Designing a nanobody against an RT0821/Lpp0805 family surface protein

A site assembled from helices, strands and loops poses a mixed chemical problem: a binder must shield nonpolar surface from water without stranding charges or backbone groups that need partners. The target here is an RT0821/Lpp0805 family surface protein from Niveibacterium, possibly a single domain of it, and the binder is a 121-residue nanobody. All structures and outcomes below are model predictions, untested by experiment.

The target sequence is: MQVRRFTYMCALGLVLGAQQAAAFNIQFASEVPSAHFSEADRATHEQMLRTLLATAPDGKRMSWDNPGTRSGGAAVARRTTAQQGKRCRDVQIKTYFRALKADNTMRACQGEDGNWTLAN

The starting nanobody is: QVQLVESGGGLVQAGGSLRLSCAASGFTFSVWRMEWYRQAPGKEREGVAAIDKDGHGTRYADSVKGRFTISRDNAKNTVYLQMNSLKPEDTAVYYCNVLVGPDIFSSKQYWGQGTQVTVSA

Backbone model:
């Protein structure tokens, strides 16, 4: 399984240099499972993430699976803190589409509108 | 209003070279990786090259390694694809792409209009 951060900050995932993680420091977006989700599966995935970030305790896993499309996702939130007056959480997101898999962790903060956006 | 505008395509004979450019706007270019894709008639769109935000990490499809070079100029918000030793099978519409997500729920790929590359035998 490739362990690579290819979200919006993938250069920051190169801390190990030329090690196995660094050898996979870039992945085409077309290799990311979420790029292939049907409209319905994308809506399910986004609803799961919104519910997870808003309501799940740290360490509690949520998931969805659609055998008909061979798609699914799971996530866990951790390290909930306040930053600059905003509630922020680390979220690890795993996805699959057929044989494609991804495992990404990012930090998100909740704005005044209730929406979650990427943090540094 | 993410916009990507490709240019530099054209007709070239096998063995020739072309340099594609993609001018980007509507997002903070210097913090996002950029990618080139292509789509030949009757084929699915395929990844060609990718470059990380600072230009140090790159990836190429096996079919273009050693012939194509991706680069970027963050001061000009532009990503480039230098294509050397072109072959007829490189004939395709070439697209530049970025995955940008201001909301973690709503990350989306954005595409340019594409630029046609035609390599004659």

Residues are numbered sequentially along each chain, not by an antibody convention. Each round modifies the running best, initially the starting design, for which no reliable binding pose emerges.

The first round combines D52N/S106T, in CDR2 and CDR3 respectively, where neither original residue has assignable contacts. In this variant, the binder's predicted hold on the target is about unchanged. The pose remains uncertain, so little can be inferred, and neither substitution is kept.

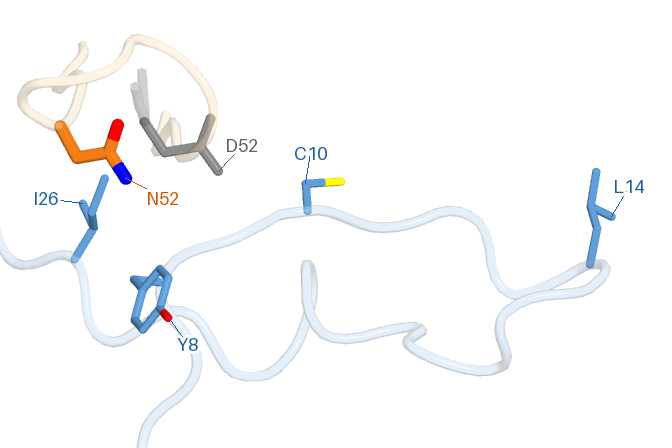
D52N near target Tyr8, Cys10, Leu14 and Ile26, with the old side chain gray, the new one orange and the target's residues blue. Each close-up shows one of several predicted models, with close polar atoms joined by dashes; the text counts only contacts that most of the models share.

The second round makes I104L in CDR3, again without known contacts for the old residue. The substitution seems neutral for modelled binding. Exchanging one aliphatic isomer for another leaves the pose unresolved, and Ile104 stays.

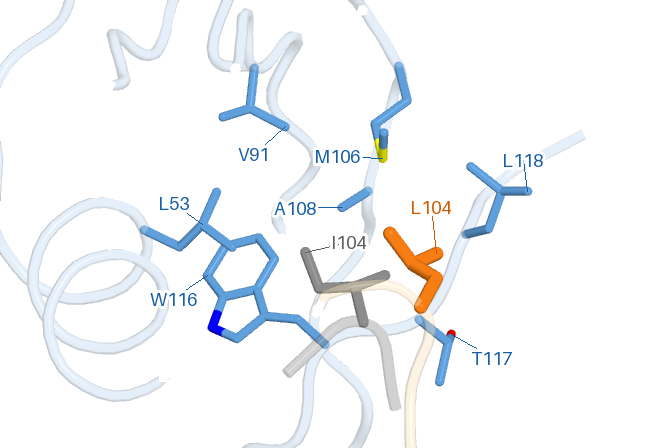
I104L with target Leu53, Met106, Trp116 and Leu118.

The third round makes S107T at another CDR3 position whose contacts are undefined. Predicted binding strength is higher than for the running best, and Thr107 is carried forward. A pose can now be described, but the threonine has no consistent contact with the target. Its branched side chain may restrict the loop's conformation, although the contacts themselves offer no explanation.

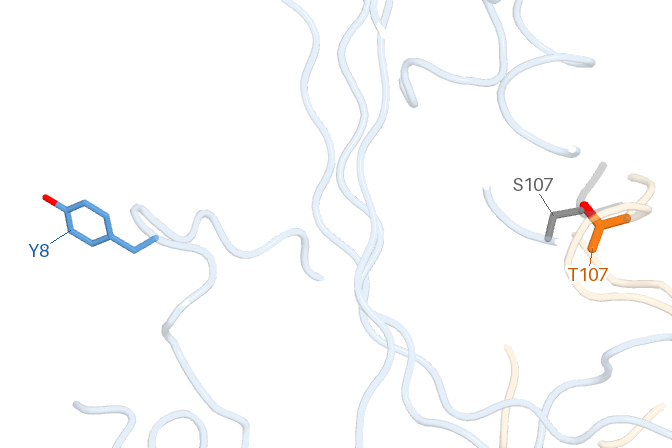
S107T with target Tyr8.

The fourth round, D54Y, replaces a CDR2 aspartate that makes no lasting contact. The variant's computed hold on the target is essentially the same. Tyrosine also finds no stable partner, suggesting that this position lies outside the interface, and Asp54 remains.

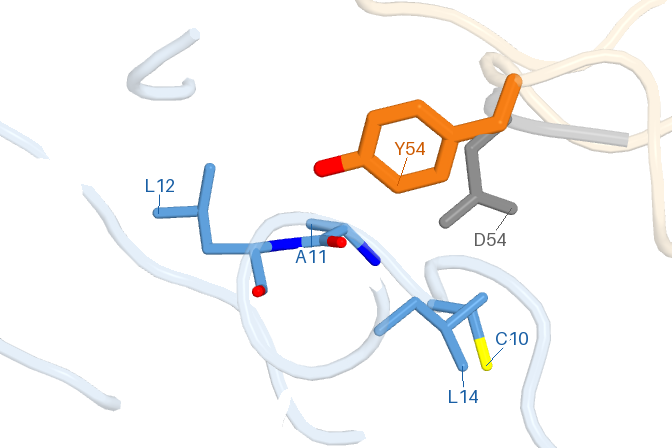
D54Y with target Cys10, Ala11, Leu12 and Leu14.

The fifth round pairs A49L/S106Q. Framework Ala49 grazes target Phe28, while Ser106 hydrogen-bonds to target Arg50. The pair appears to make little difference to predicted binding and is dropped. Leu49 still only grazes Phe28, and Gln106 brushes Arg50 without the hydrogen bond, which may therefore contribute little at this stage.

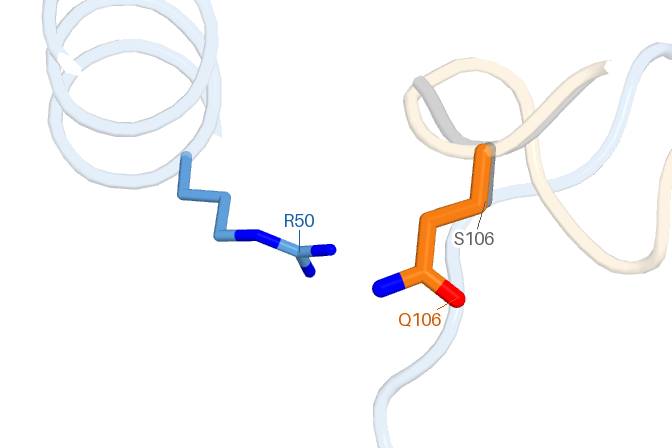
S106Q with target Arg50.

The sixth round makes I104F. The binder's Ile104 rests against target Met106, Ala108, Trp116, Thr117 and Leu118, and forms a backbone-to-backbone hydrogen bond with Trp116. Computed binding strength exceeds that of the running best, so Phe104 is adopted. The ring keeps that bond and, while leaving Thr117, extends to target Leu53 and Ile93. It probably fills this hydrophobic pocket between helix and strands more completely. Elsewhere, binder Asp103 gains a hydrogen bond to the Trp116 backbone, and Ser106 loses its bond to Arg50.

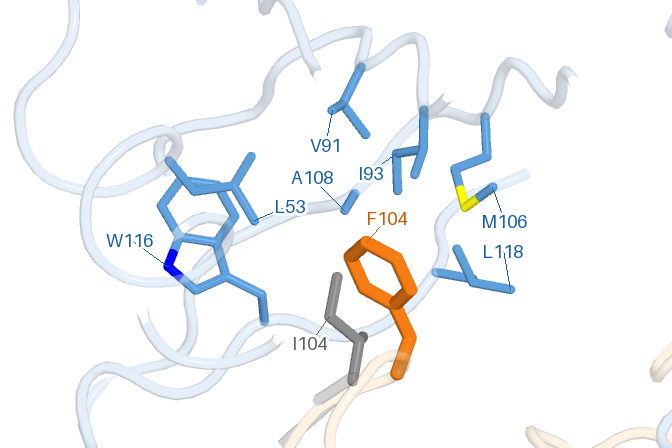
I104F among target Leu53, Ile93, Met106, Ala108, Trp116 and Leu118.

The seventh round, G47P, alters a framework glycine in marginal contact with target Phe28. In this variant, the predicted hold is much stronger, and Pro47 joins the running best. Proline packs against Phe28, offering the aromatic ring a nonpolar surface that glycine lacks. Its rigidity may also help to fix the local backbone.

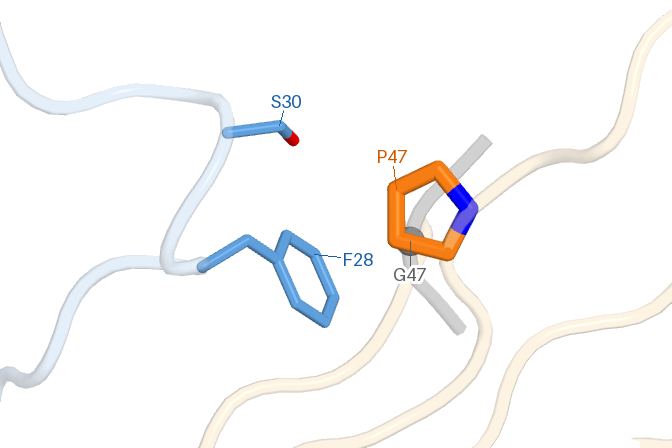
G47P beside target Phe28 and Ser30.

The eighth round makes D52V in CDR2, where the aspartate only skims target Ile26. The substitution seems to hurt modelled binding and is discarded. Valine does pack against Ile26, while binder Tyr37 gains hydrogen bonds to the backbone of target Ala29 and Ser30, and binder Phe105 meets target Trp116. These additions do not account for the decline; the aspartate may help to shape its own loop.

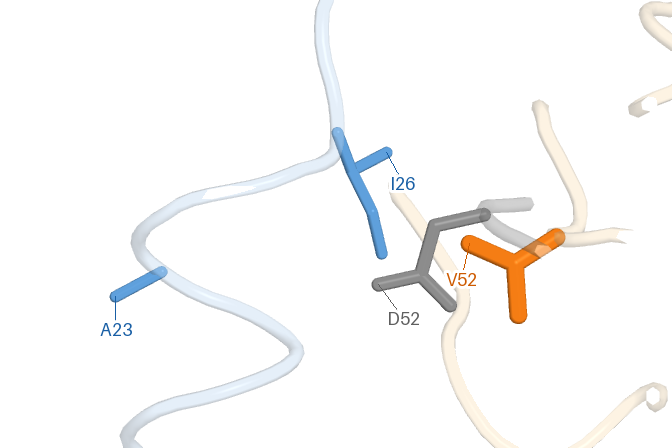
D52V beside target Ala23 and Ile26.

The ninth round, F104L, replaces the ring seated among target Leu53, Ile93, Met106, Ala108, Trp116 and Leu118. Predicted binding strength falls far below that of the running best, which keeps Phe104. Leucine retains only Met106, Trp116 and Leu118. The hydrogen bonds from binder positions 103 and 104 to the Trp116 backbone disappear, as does one between binder Lys53 and target Asn120, and new contacts with target Ile26 do not compensate. Leucine looked equivalent to isoleucine when there was no defined pose, but both seem too small to fill the pocket.

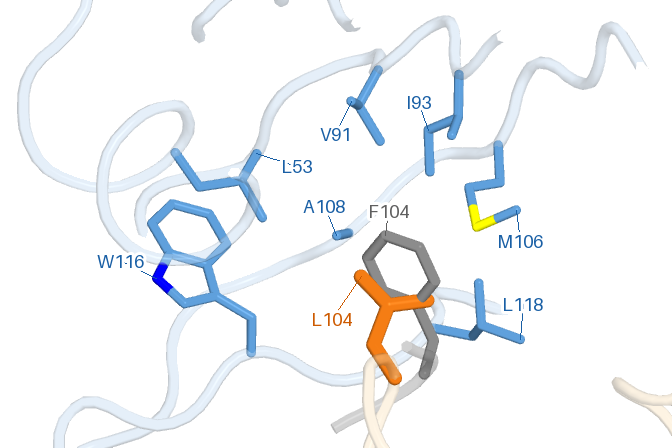
F104L among target Leu53, Ile93, Met106, Ala108, Trp116 and Leu118.

The tenth round makes S106K, removing a binder serine that now hydrogen-bonds to target Glu46. The variant's computed hold is much weaker, and Ser106 is retained. Lysine lies against Glu46 but brings its positive charge close to target Arg50. Binder Asp103 also loses its contacts with target Asn115 and Trp116, and the Lys53 bond to target Asn120 goes. Repulsion is a plausible cause, since uncharged threonine and glutamine were tolerated, albeit in paired substitutions on earlier designs.

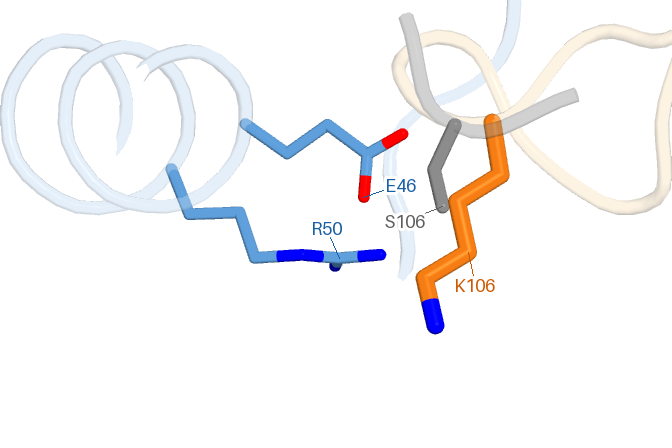
S106K with target Glu46 and Arg50.

The eleventh round, D52Q, returns to the CDR2 aspartate that lightly touches target Ile26. This substitution appears to hurt predicted binding severely and is set aside. Glutamine packs on Ile26, and binder Arg59 and Tyr37 gain hydrogen bonds to the target backbone, so the contacts again fail to explain the result. Given that asparagine seemed neutral in the uncertain first round, the position may prefer a short polar side chain.

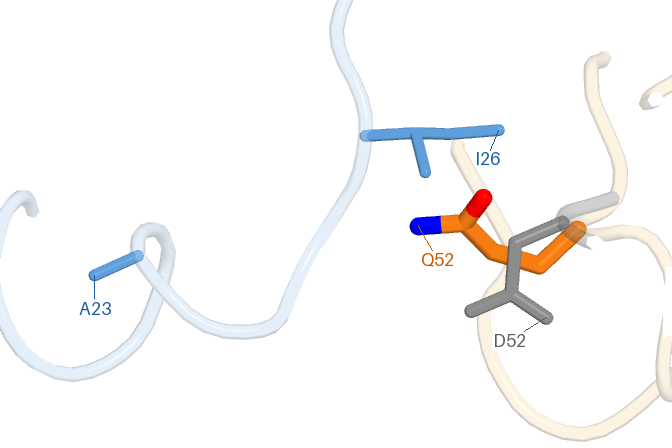
D52Q beside target Ala23 and Ile26.

The twelfth round makes P102W in CDR3, where proline sits at the fringe of target Asn115, Trp116 and Thr117. Modelled binding strength is far lower than for the running best, so Pro102 stays. The pose shifts, with tryptophan packing against target Val32 and Asn104 and hydrogen-bonding to the latter. Binder Asp103 parts from Asn115 and Trp116, and Lys53 from target Asn120. The bulky indole, or the loss of proline's constraint, probably disturbs the loop's alignment with the target strand.

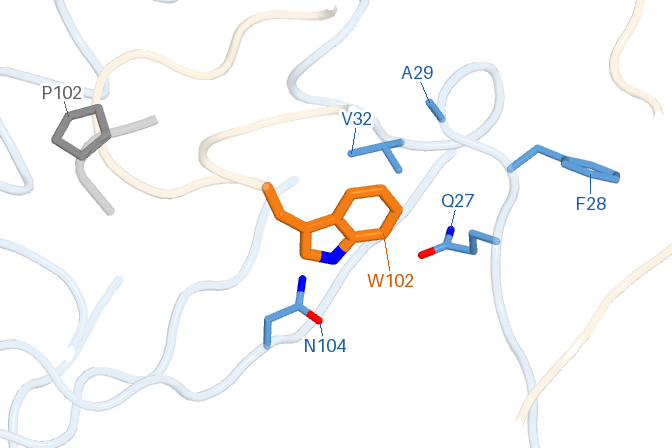
P102W with target Phe28, Ala29, Val32 and Asn104, the earlier binder superimposed on the variant's pose.

The thirteenth round, F105Y, adds a hydroxyl to a CDR3 ring that lies along target Glu46, Leu49, Arg50 and Leu53. The variant's predicted hold is much weaker, and Phe105 is kept. Tyrosine trades Glu46 for target Trp116. Despite some gains elsewhere, binder Asp103 loses both its salt bridge to Arg50 and its packing on target Asn115, and Lys53 loses target Asn120. The hydroxyl likely fits poorly against this helix and displaces the loop.

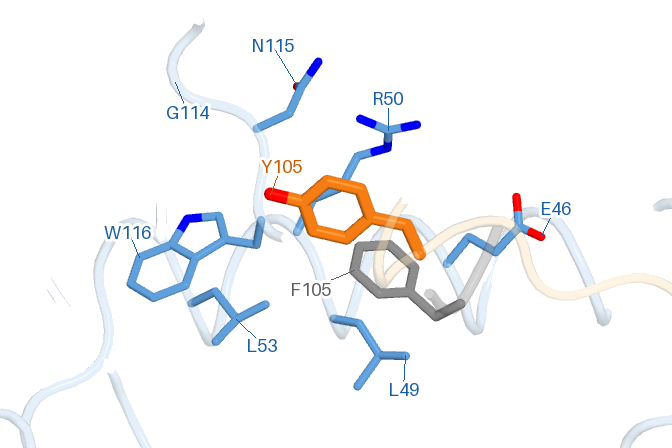
F105Y with target Glu46, Leu49, Arg50, Leu53 and Trp116.

The fourteenth round combines I51M/L99N. Ile51 in CDR2 makes glancing contact with target Ile26, as does Leu99 in CDR3 with target Ala29. Together the substitutions seem to help computed binding, and both are carried forward. The new residues touch the same partners just as faintly, leaving the gain unexplained and attributable to neither alone.

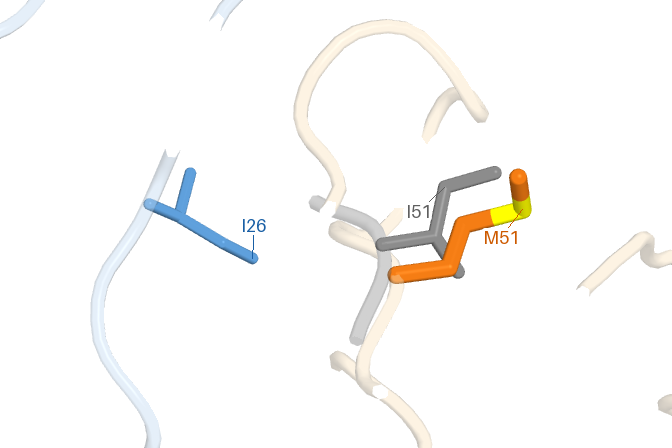
I51M beside target Ile26.

The fifteenth round makes D103N in CDR3. Asp103 forms a salt bridge with target Arg50, packs on target Asn115 and hydrogen-bonds to the Trp116 backbone. Predicted binding strength is lower than for the running best, and the aspartate stays. Asparagine preserves the latter contacts and adds a hydrogen bond to Asn115, but cannot form the salt bridge. Because the two side chains are similar in shape, the missing charge is the likely cause.

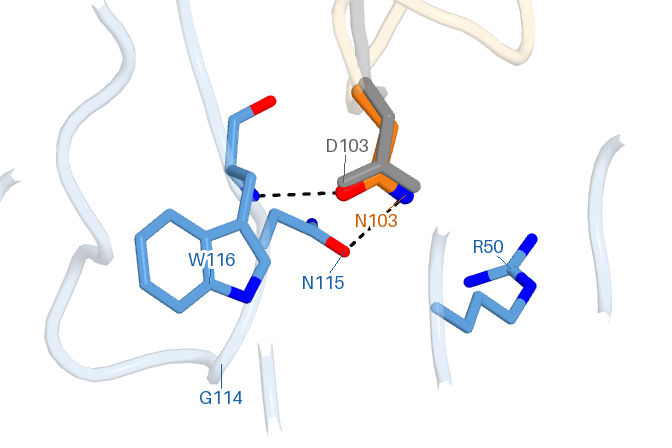
D103N with target Arg50, Asn115 and Trp116.

The best design overall carries G47P/I51M/L99N/I104F/S107T. It has a confidently modelled interface and is predicted to bind far better than the starting nanobody.

Its sequence is: QVQLVESGGGLVQAGGSLRLSCAASGFTFSVWRMEWYRQAPGKEREPVAAMDKDGHGTRYADSVKGRFTISRDNAKNTVYLQMNSLKPEDTAVYYCNVNVGPDFFSTKQYWGQGTQVTVSA

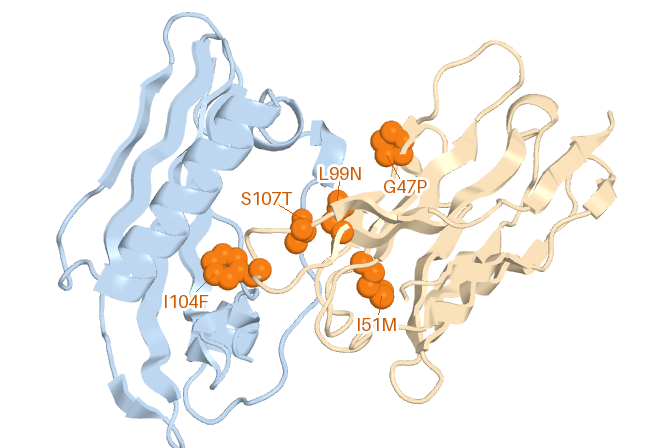
The final complex, with the target pale blue, the binder pale orange and side chains that differ from the start shown as orange spheres.

The predictions favor a binder that engages two regions of this target. In the first, CDR3 supplies a large aromatic residue, Phe104, to the pocket around target Leu53, Ile93, Met106 and Trp116, and an unhydroxylated ring, Phe105, to the adjoining helix. A negative charge at binder position 103 pairs with target Arg50, and a small uncharged hydrogen-bonding residue at 106 meets target Glu46. Binder Pro102 and Thr107 may support this arrangement indirectly.

The second region runs from target Phe24 to Glu31. Binder Pro47, Ala50, Glu35 and Arg59 surround target Phe28, with proline clearly preferred to glycine at 47. Binder His56 and Thr58 pair with the target backbone, Arg33 hydrogen-bonds to it, and Arg59 forms a salt bridge with Glu31, though these positions were not varied. The models disfavor leucine at binder position 104, tyrosine at 105, tryptophan at 102, a neutral amide at 103, a positive charge at 106, and valine or glutamine at 52, even where the replacement adds contacts.